# Design review: a minibinder for bacterial ribosomal protein uS4

Target, small ribosomal subunit protein uS4: MRYTGPKKKLCRREGVNLFGTEKYDLTKSNRTPLRSRKSSEYGIQLRKKQLAKRMFGLSEKQFASYFKKAQKSKAEGTTGEKMMQFLELRLDNVIYRANFARTRIQSRQFVSHAHFTLNGVKVDVPSILVKTGDVISLRDKLKESPLYKSLLEELEEFSKSNKGKVSACKWIEVDSKKLTITIKAIPSKEDFEQIIDIQRIVEFYSK

Starting binder, 80 residues: GEEKVREAVEDLLKRLKSLANYFNAEMSLEVKIDEKGNIVFEVTIKVGGKTFTFVEKYTEDVVDDLVHEIYMFLEDEANQ

Predicted complex (target, then binder):
Amino acid sequence: MRYTGPKKKLCRREGVNLFGTEKYDLTKSNRTPLRSRKSSEYGIQLRKKQLAKRMFGLSEKQFASYFKKAQKSKAEGTTGEKMMQFLELRLDNVIYRANFARTRIQSRQFVSHAHFTLNGVKVDVPSILVKTGDVISLRDKLKESPLYKSLLEELEEFSKSNKGKVSACKWIEVDSKKLTITIKAIPSKEDFEQIIDIQRIVEFYSK
Amino acid sequence: GEEKVREAVEDLLKRLKSLANYFNAEMSLEVKIDEKGNIVFEVTIKVGGKTFTFVEKYTEDVVDDLVHEIYMFLEDEANQ
């Protein structure tokens, strides 16, 4: 299922960083005064789910699958924590967090066109869940393309202004000269995308 | 319409080849017309002596949805 039409245009952004979370609430379109209050809980849960789904650029089927996987997982943690970990560990999301793409949608496209290797093997599946120790690399033949020459310049400039770090993401390590991303840890609650209210999303899917 | 479906078939076949190599599985794609006239993509996967079938009606998301669903299923199978 795709995004709604006009709200989709309103959310079309060039930058990958969100500048004010309230400004990007794609699901909040109309509130009737009195009716909204009585159904506020469901409406809030739906709005929070739609925001997260659109932020990751996933269909409803794909997004809901992470809730189901989290419910079945025997790993430690709440369903919400596990769901966020799966979403954050998507190959396309990691590439976005490393600033190798300007948007998560762009990152998904780059992965689908096999721009990267995972541990030396060419991959084109955005849904791959990366693990600690994994190394993602831009394929050598693409380092000379006009697209990635521009990216290289941006990464070098960002690194200069950020004490050698090209990403604020603490659970990955980015080498801007080799153009590699190393997964250093499993993301924890502090690492998750903070705009996402995962507890309300879990409540949405549990009803 | 027909051009978009053709592009989806080409894309899906490429991605299924990648998934098959990644999981050491055999895969095939059938494109069918159901009794209501809808275009339906059916992927058959053979892995570990077992056969699995994934079926989705054509949508703009069909390739991404199938690739996601198959990856998640095979990842779960590999971890059992």

The site combines a helical face of the target, including Lys61, Gln62, Ser65, Tyr66 and Lys69, with a loop running from Asp124 to Leu129. The binder's first helix meets this loop and the target's Ser112, while its second helix spans the loop and the helical face. Nothing here is measured: all structures and outcomes are computed predictions.

Each step alters the current lead, initially the starting binder, and is judged against it.

## 1. Tyr71 to asparagine

With asparagine in place of Tyr71, on the binder's second helix, the complex shows severely impaired predicted binding. Tyrosine rests against the target's Val125, Ser127 and Ile128 and hydrogen-bonds to the Leu129 backbone. Asparagine offers only a hydrogen bond to the Ser127 backbone, and the binder's His68 also loses hold of that serine. New polar contacts elsewhere apparently cannot replace the ring's coverage of the loop, so tyrosine stays.

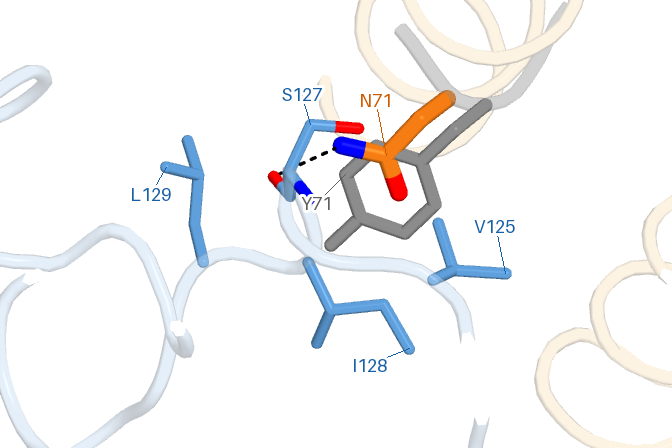
Asparagine (new, orange) in place of Tyr71 (old, gray), with target residues Val125, Ser127, Ile128 and Leu129 in blue. Each close-up shows one of several predicted models, with close polar atoms joined by dashes; some don't hold up in repeat predictions, and the text doesn't count them.

## 2. His68 to methionine

Swap in methionine for His68, also on the second helix, and the design ends up a weaker binder in the model. Methionine keeps histidine's contact with the target's Gln62, Tyr66 and Ser127 but loses its hydrogen bonds to Ser65 and Ser127. The binder's Tyr22, Tyr71 and Met72 also lose some packing. Either the missing bonds or the trade of a rigid ring for a flexible chain could be responsible. The change is dropped.

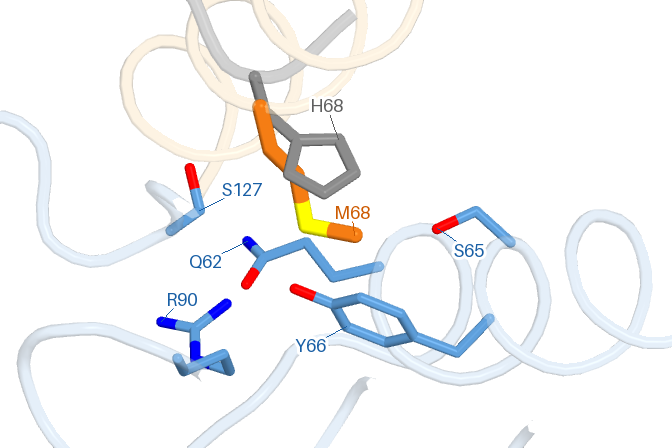
Methionine in place of His68, with target residues Gln62, Ser65, Tyr66, Arg90 and Ser127.

## 3. Asp65 to glutamate

Glutamate in place of Asp65, on the binder's second helix, is expected to raise affinity for the target. Aspartate hydrogen-bonds to the target's Ser59 and Gln62. Glutamate keeps the Ser59 bond and lies against Gln62, which now bonds to the backbone of the binder's Asp64. The extra methylene may let the helix settle better while preserving the negative charge. This design becomes the current lead.

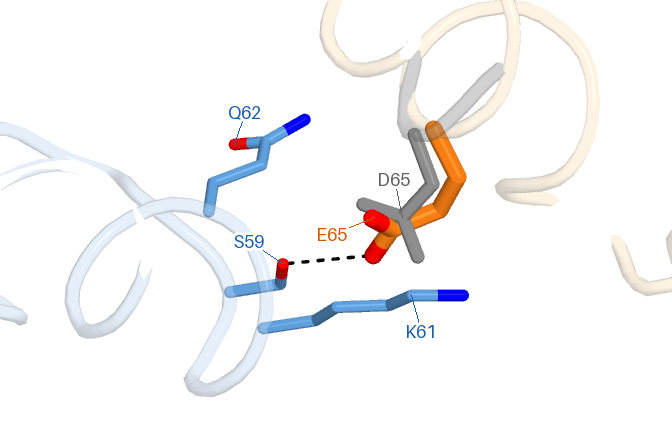
Glutamate in place of Asp65, with target residues Ser59, Lys61 and Gln62.

## 4. His68 to phenylalanine

With phenylalanine in place of His68, the complex shows essentially unchanged predicted binding. The new ring cannot make histidine's hydrogen bonds, but it sits against the target's Gln62, Ser65, Tyr66 and Ser127. Elsewhere, the binder's Tyr22 gains packing while Arg15 and Asp64 lose hydrogen bonds. Set beside methionine, this suggests that a flat ring can make up for the missing polar groups. The current lead keeps histidine.

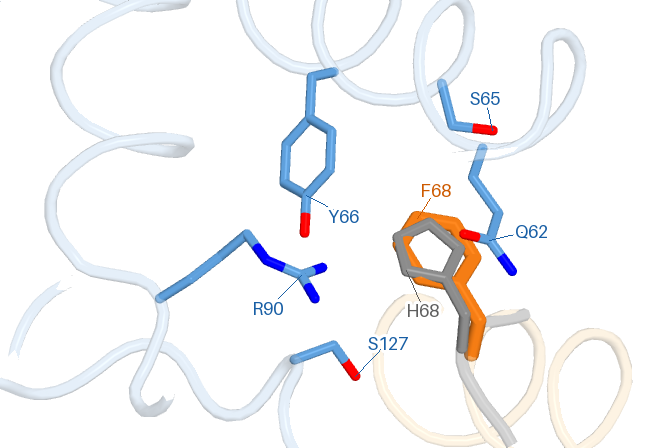
Phenylalanine in place of His68, with target residues Gln62, Ser65, Tyr66, Arg90 and Ser127.

## 5. Glu75 to lysine

Swap in lysine for Glu75, late in the second helix, and the modelled binder ends up much weaker. Glutamate forms a salt bridge with the target's Lys69, whereas lysine merely leans on Leu129. Reversing the charge removes an attraction and probably adds repulsion from the target's Lys69 and Lys131. Glutamate stays.

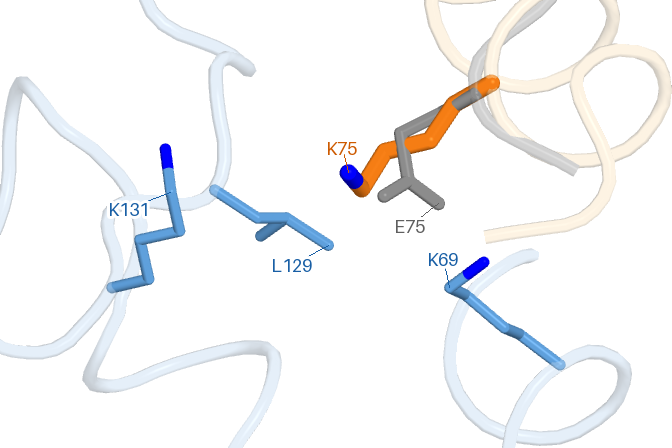
Lysine in place of Glu75, with target residues Lys69, Leu129 and Lys131.

## 6. Glu65 to asparagine

Asparagine in place of the binder's Glu65 is expected to lower affinity. It hydrogen-bonds to the target's Ser59 and Gln62, as the original aspartate does, but gives up glutamate's packing against Gln62. Hydrogen bonding alone therefore seems insufficient: the shorter reach, the loss of negative charge near the target's Lys61, or both may matter. The change is not kept.

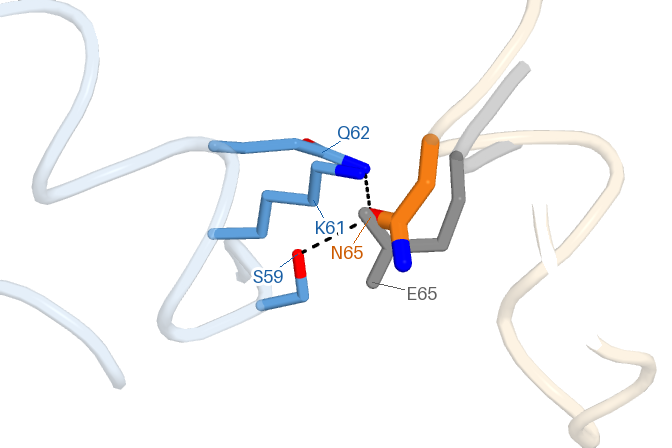
Asparagine in place of Glu65, with target residues Ser59, Lys61 and Gln62.

## 7. Glu65 to arginine

Following the change to arginine in place of Glu65, predicted binding is badly impaired. The hydrogen bond to the target's Ser59 disappears, and arginine only grazes Ser59 and Gln62. A bulky cation is probably unwelcome beside the target's Lys61, consistent with the order of acidic over neutral over basic seen in steps 6 and 7. Glutamate remains.

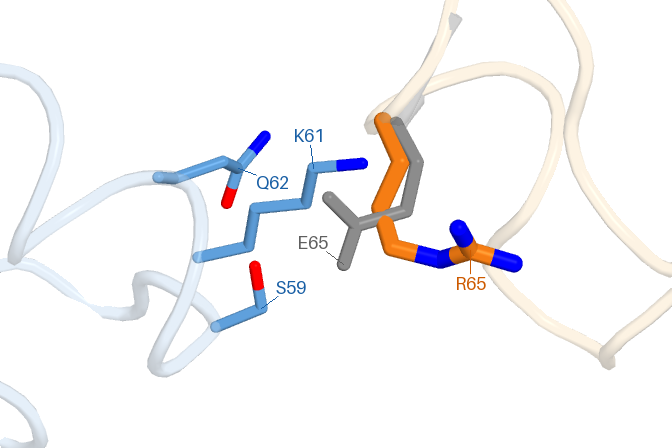
Arginine in place of Glu65, with target residues Ser59, Lys61 and Gln62.

## 8. Ser18 to glycine

Swap in glycine for Ser18, on the first helix, and the binder is predicted to be far weaker. Serine hydrogen-bonds to the target's Asp124, while glycine makes no lasting contact. The binder's Arg15, a turn away, also lets go of the target's Ser112 and Asp124. The lost hydroxyl is a likely cause, though glycine may also loosen the helix. Serine stays.

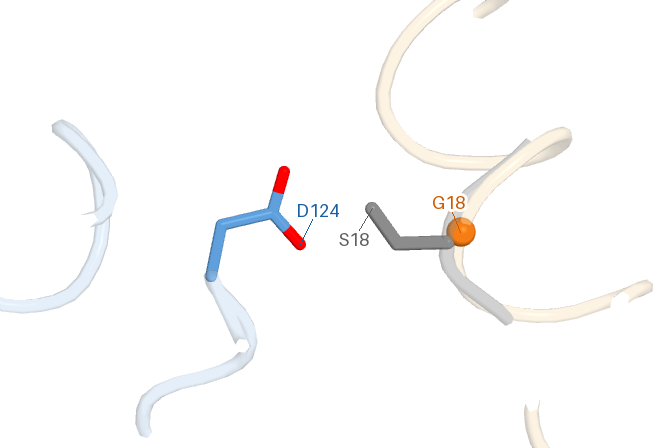
Glycine in place of Ser18, with target residue Asp124.

## 9. His68 to threonine

Threonine in place of the binder's His68 is expected to lower affinity sharply. The model cannot place this variant on the target reliably, so its contacts cannot be read. A short, branched side chain plausibly fails to span the space that histidine fills among the target's Gln62, Ser65, Tyr66 and Ser127. The current lead stands.

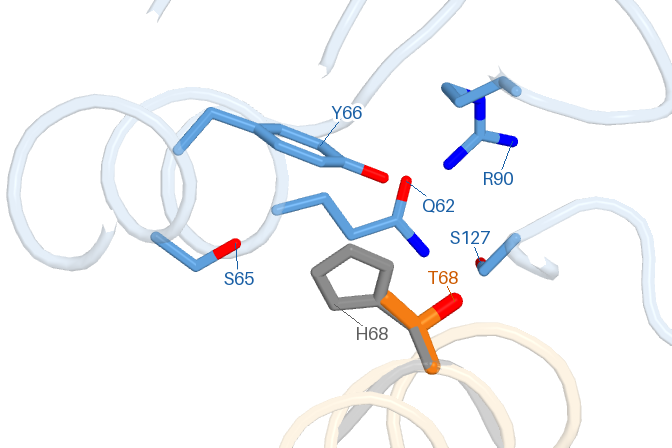
Threonine in place of His68, laid onto the earlier design's pose, with target residues Gln62, Ser65, Tyr66, Arg90 and Ser127.

## 10. Ser18 to alanine

With alanine in place of the binder's Ser18, the complex shows greatly impaired computed binding. Alanine only brushes the target's Asp124 and cannot make serine's hydrogen bond. Because alanine favors helices and differs from serine only by the hydroxyl, this points to the bond itself, more than helix flexibility, as the problem in step 8 too. Serine is retained.

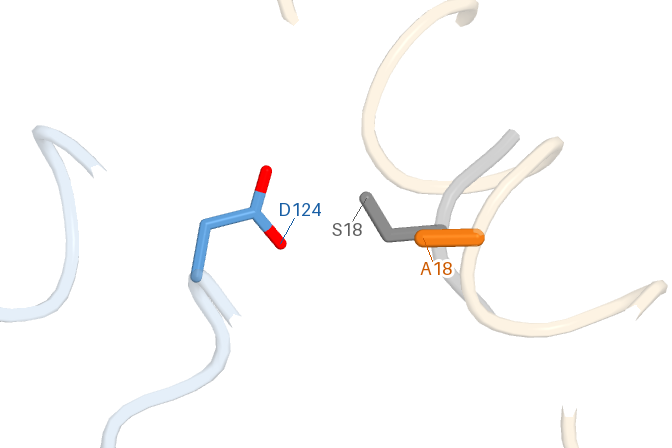
Alanine in place of Ser18, with target residue Asp124.

## 11. Tyr71 to valine

Swap in valine for Tyr71 and the binder ends up far weaker in the prediction. Valine scarcely reaches the target's Val125, Ser127 and Ile128, and the bond to the Leu129 backbone is gone. The binder's Tyr22 and Met72 gain packing, but its Arg15, His68 and Glu75 lose polar contacts. Hydrophobicity without tyrosine's reach appears inadequate, and the change is dropped.

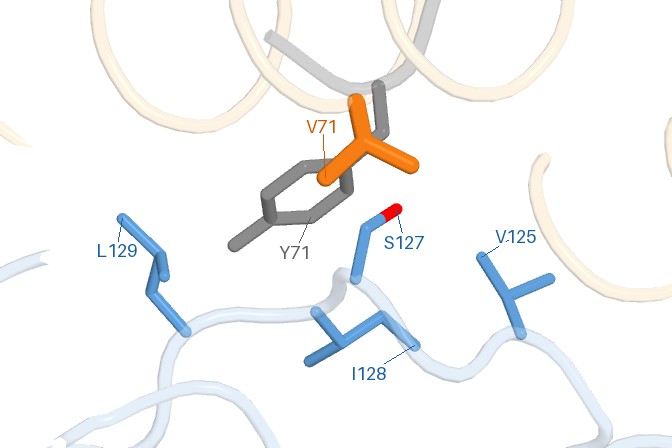
Valine in place of Tyr71, with target residues Val125, Ser127, Ile128 and Leu129.

## 12. Leu19 to glutamine

Glutamine in place of Leu19, on the binder's first helix, is expected to cut affinity severely. Both side chains lie against the target's Val125, and the only contact lost is between the binder's Arg15 and the target's Asp124. The contacts hardly explain so large a drop, but pressing a polar amide against a nonpolar valine may be costly. Leucine stays.

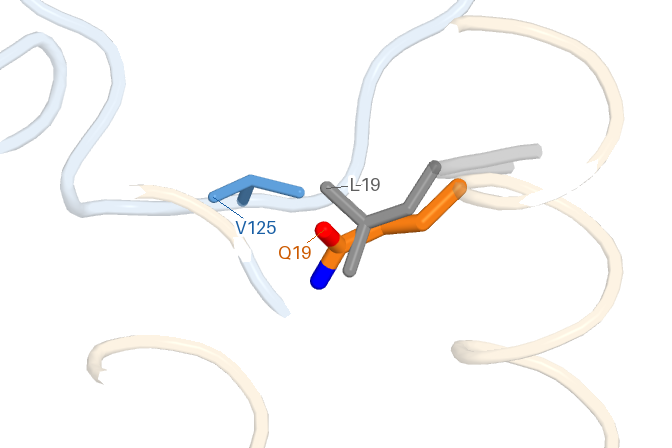
Glutamine in place of Leu19, with target residue Val125.

## 13. Leu19 to valine

Following the change to valine in place of the binder's Leu19, modelled binding is impaired, though less than with glutamine. Valine is nonpolar but shorter, and leucine's close fit against the target's Val125 shrinks to a glancing contact. The position seems to need both hydrophobicity and length, so the current lead keeps leucine.

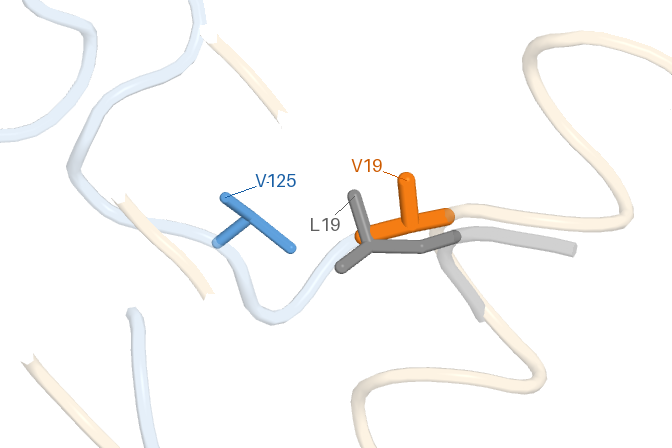
Valine in place of Leu19, with target residue Val125.

## 14. Ser18 to glutamate

Swap in glutamate for Ser18 and the result is a much weaker predicted binder. The hydrogen bond to the target's Asp124 gives way to faint contact with Asp124 and Lys122, with no salt bridge to the lysine. Like glycine and alanine, glutamate lacks a side-chain donor for the aspartate, and it probably repels it as well. Serine remains.

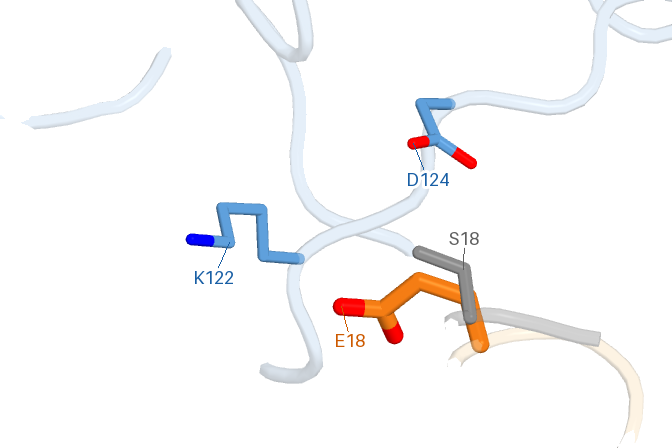
Glutamate in place of Ser18, with target residues Lys122 and Asp124.

## 15. Arg15 to lysine

Lysine in place of Arg15, on the binder's first helix, is expected to raise affinity. It keeps arginine's hydrogen bond to the target's Ser112 and its packing against Ser112 and Asp124, and adds a bond to the Ser112 backbone. On the second helix, Asp64 gains a further bond to the target's Gln62 and a salt bridge with its Arg108, although Tyr71 slips off the target's Val125. The compact amine may fit better than arginine's broad tip, letting the binder reseat. This design, carrying Lys15 and Glu65, becomes the current lead.

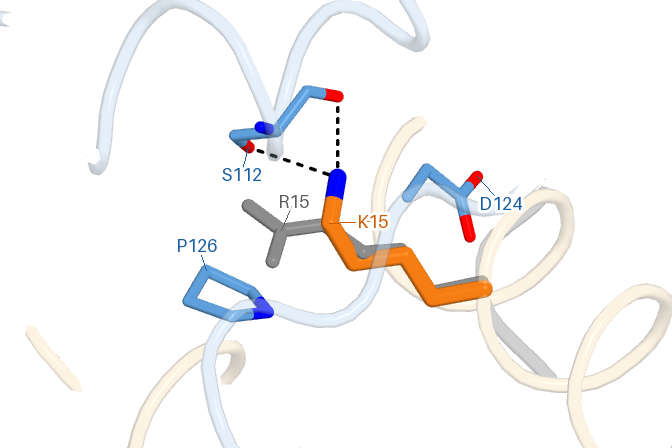
Lysine in place of Arg15, with target residues Ser112, Asp124 and Pro126.

## 16. Lys14 to arginine

With arginine in place of the binder's neighboring Lys14, predicted binding is about the same. Either side chain only skims the target's Asp124, and no other contact changes. A charge-preserving change at the rim probably has little to act on. Lysine stays.

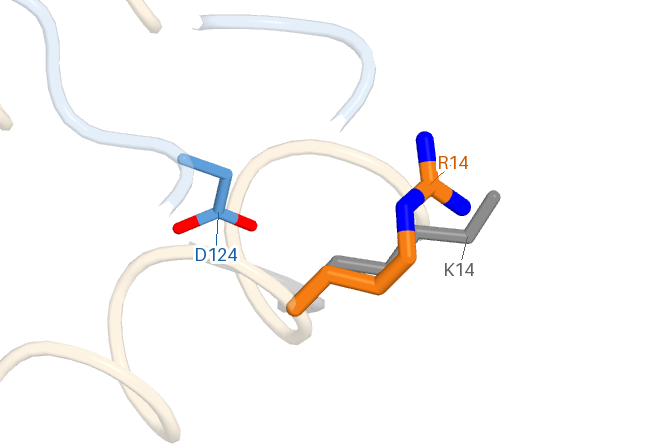
Arginine in place of Lys14, with target residue Asp124.

## 17. His68 to asparagine

Swap in asparagine for His68 and the modelled binder ends up weaker, in a shifted pose. Asparagine keeps the hydrogen bond to the target's Ser65, loses the one to Ser127 and adds bonds to Tyr66 and Arg90. However, the binder's Lys15 loses its bond to the target's Ser112 backbone, and Asp64 loses a bond to Gln62. As with methionine and threonine, the missing ring may be the cause, with new polar partners failing to compensate. Histidine is retained.

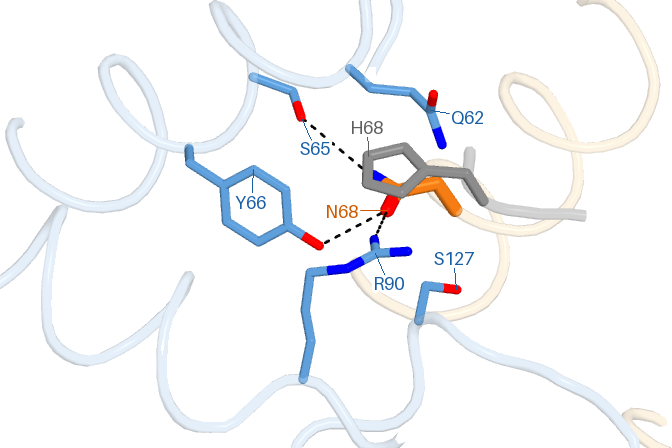
Asparagine in place of His68, with target residues Gln62, Ser65, Tyr66, Arg90 and Ser127.

## 18. Tyr71 to arginine

Arginine in place of the binder's Tyr71 is expected to lower affinity drastically. No dependable pose emerges, so any explanation is tentative. Arginine has length, but a flexible cation seems a poor substitute for a ring that rests against the target's Ser127 and Ile128 while bonding to the Leu129 backbone. The change is dropped.

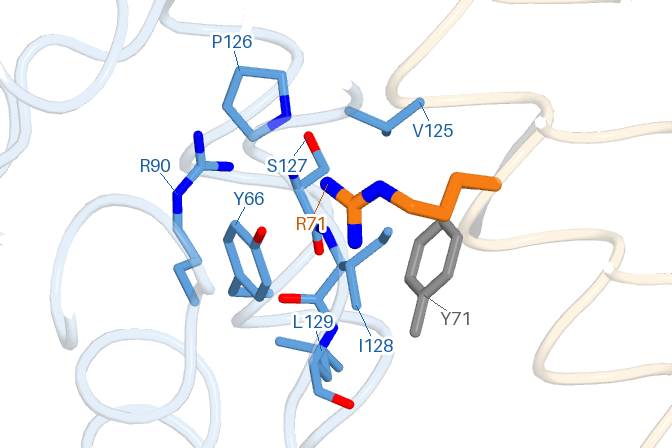
Arginine in place of Tyr71, laid onto the earlier design's pose, with target residues Tyr66, Arg90, Val125, Pro126, Ser127, Ile128 and Leu129.

## The final design

The best design overall comes from step 15, with glutamate in place of Asp65 and lysine in place of Arg15. It is predicted to bind far better than the starting binder, and its interface is modelled with confidence.

Final binder: GEEKVREAVEDLLKKLKSLANYFNAEMSLEVKIDEKGNIVFEVTIKVGGKTFTFVEKYTEDVVDELVHEIYMFLEDEANQ

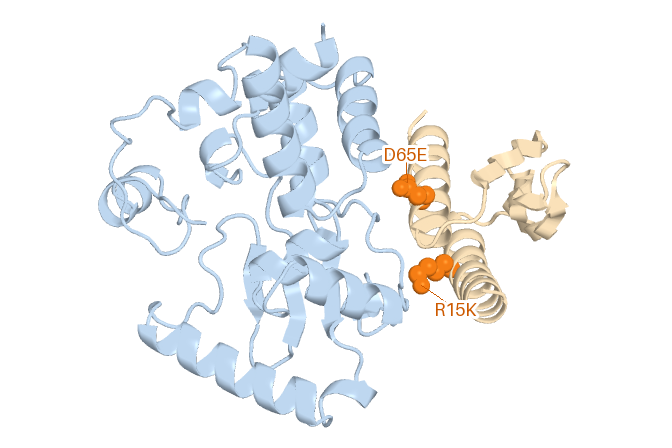
The whole final complex, with the target in pale blue, the binder in pale orange and the side chains that differ from the start as orange spheres.

## What this target wants

Along the target's loop, the predictions favor a small hydrogen-bond donor, Ser18, facing Asp124; a long nonpolar side chain, Leu19, against Val125; and Tyr71 covering Ser127 and Ile128 while reaching the Leu129 backbone. Every replacement tried at these binder positions weakens predicted binding. Beside the target's Ser112, lysine is favored over arginine at binder position 15, while position 14 accepts either.

Against the helical face, the predictions favor an aromatic ring at binder position 68, either histidine or phenylalanine, with acids around it: Glu65 at the target's Ser59 and Gln62, and Glu75 at its Lys69. The binder's Glu56, Asp64 and Asp76 also form salt bridges, and Val67 and Met72 add packing, but these positions remain untested.

The predictions argue against positive charge at binder positions 65 and 75, against giving up the ring at 68 or 71, against removing the donor at 18, and against a polar or shortened side chain at 19.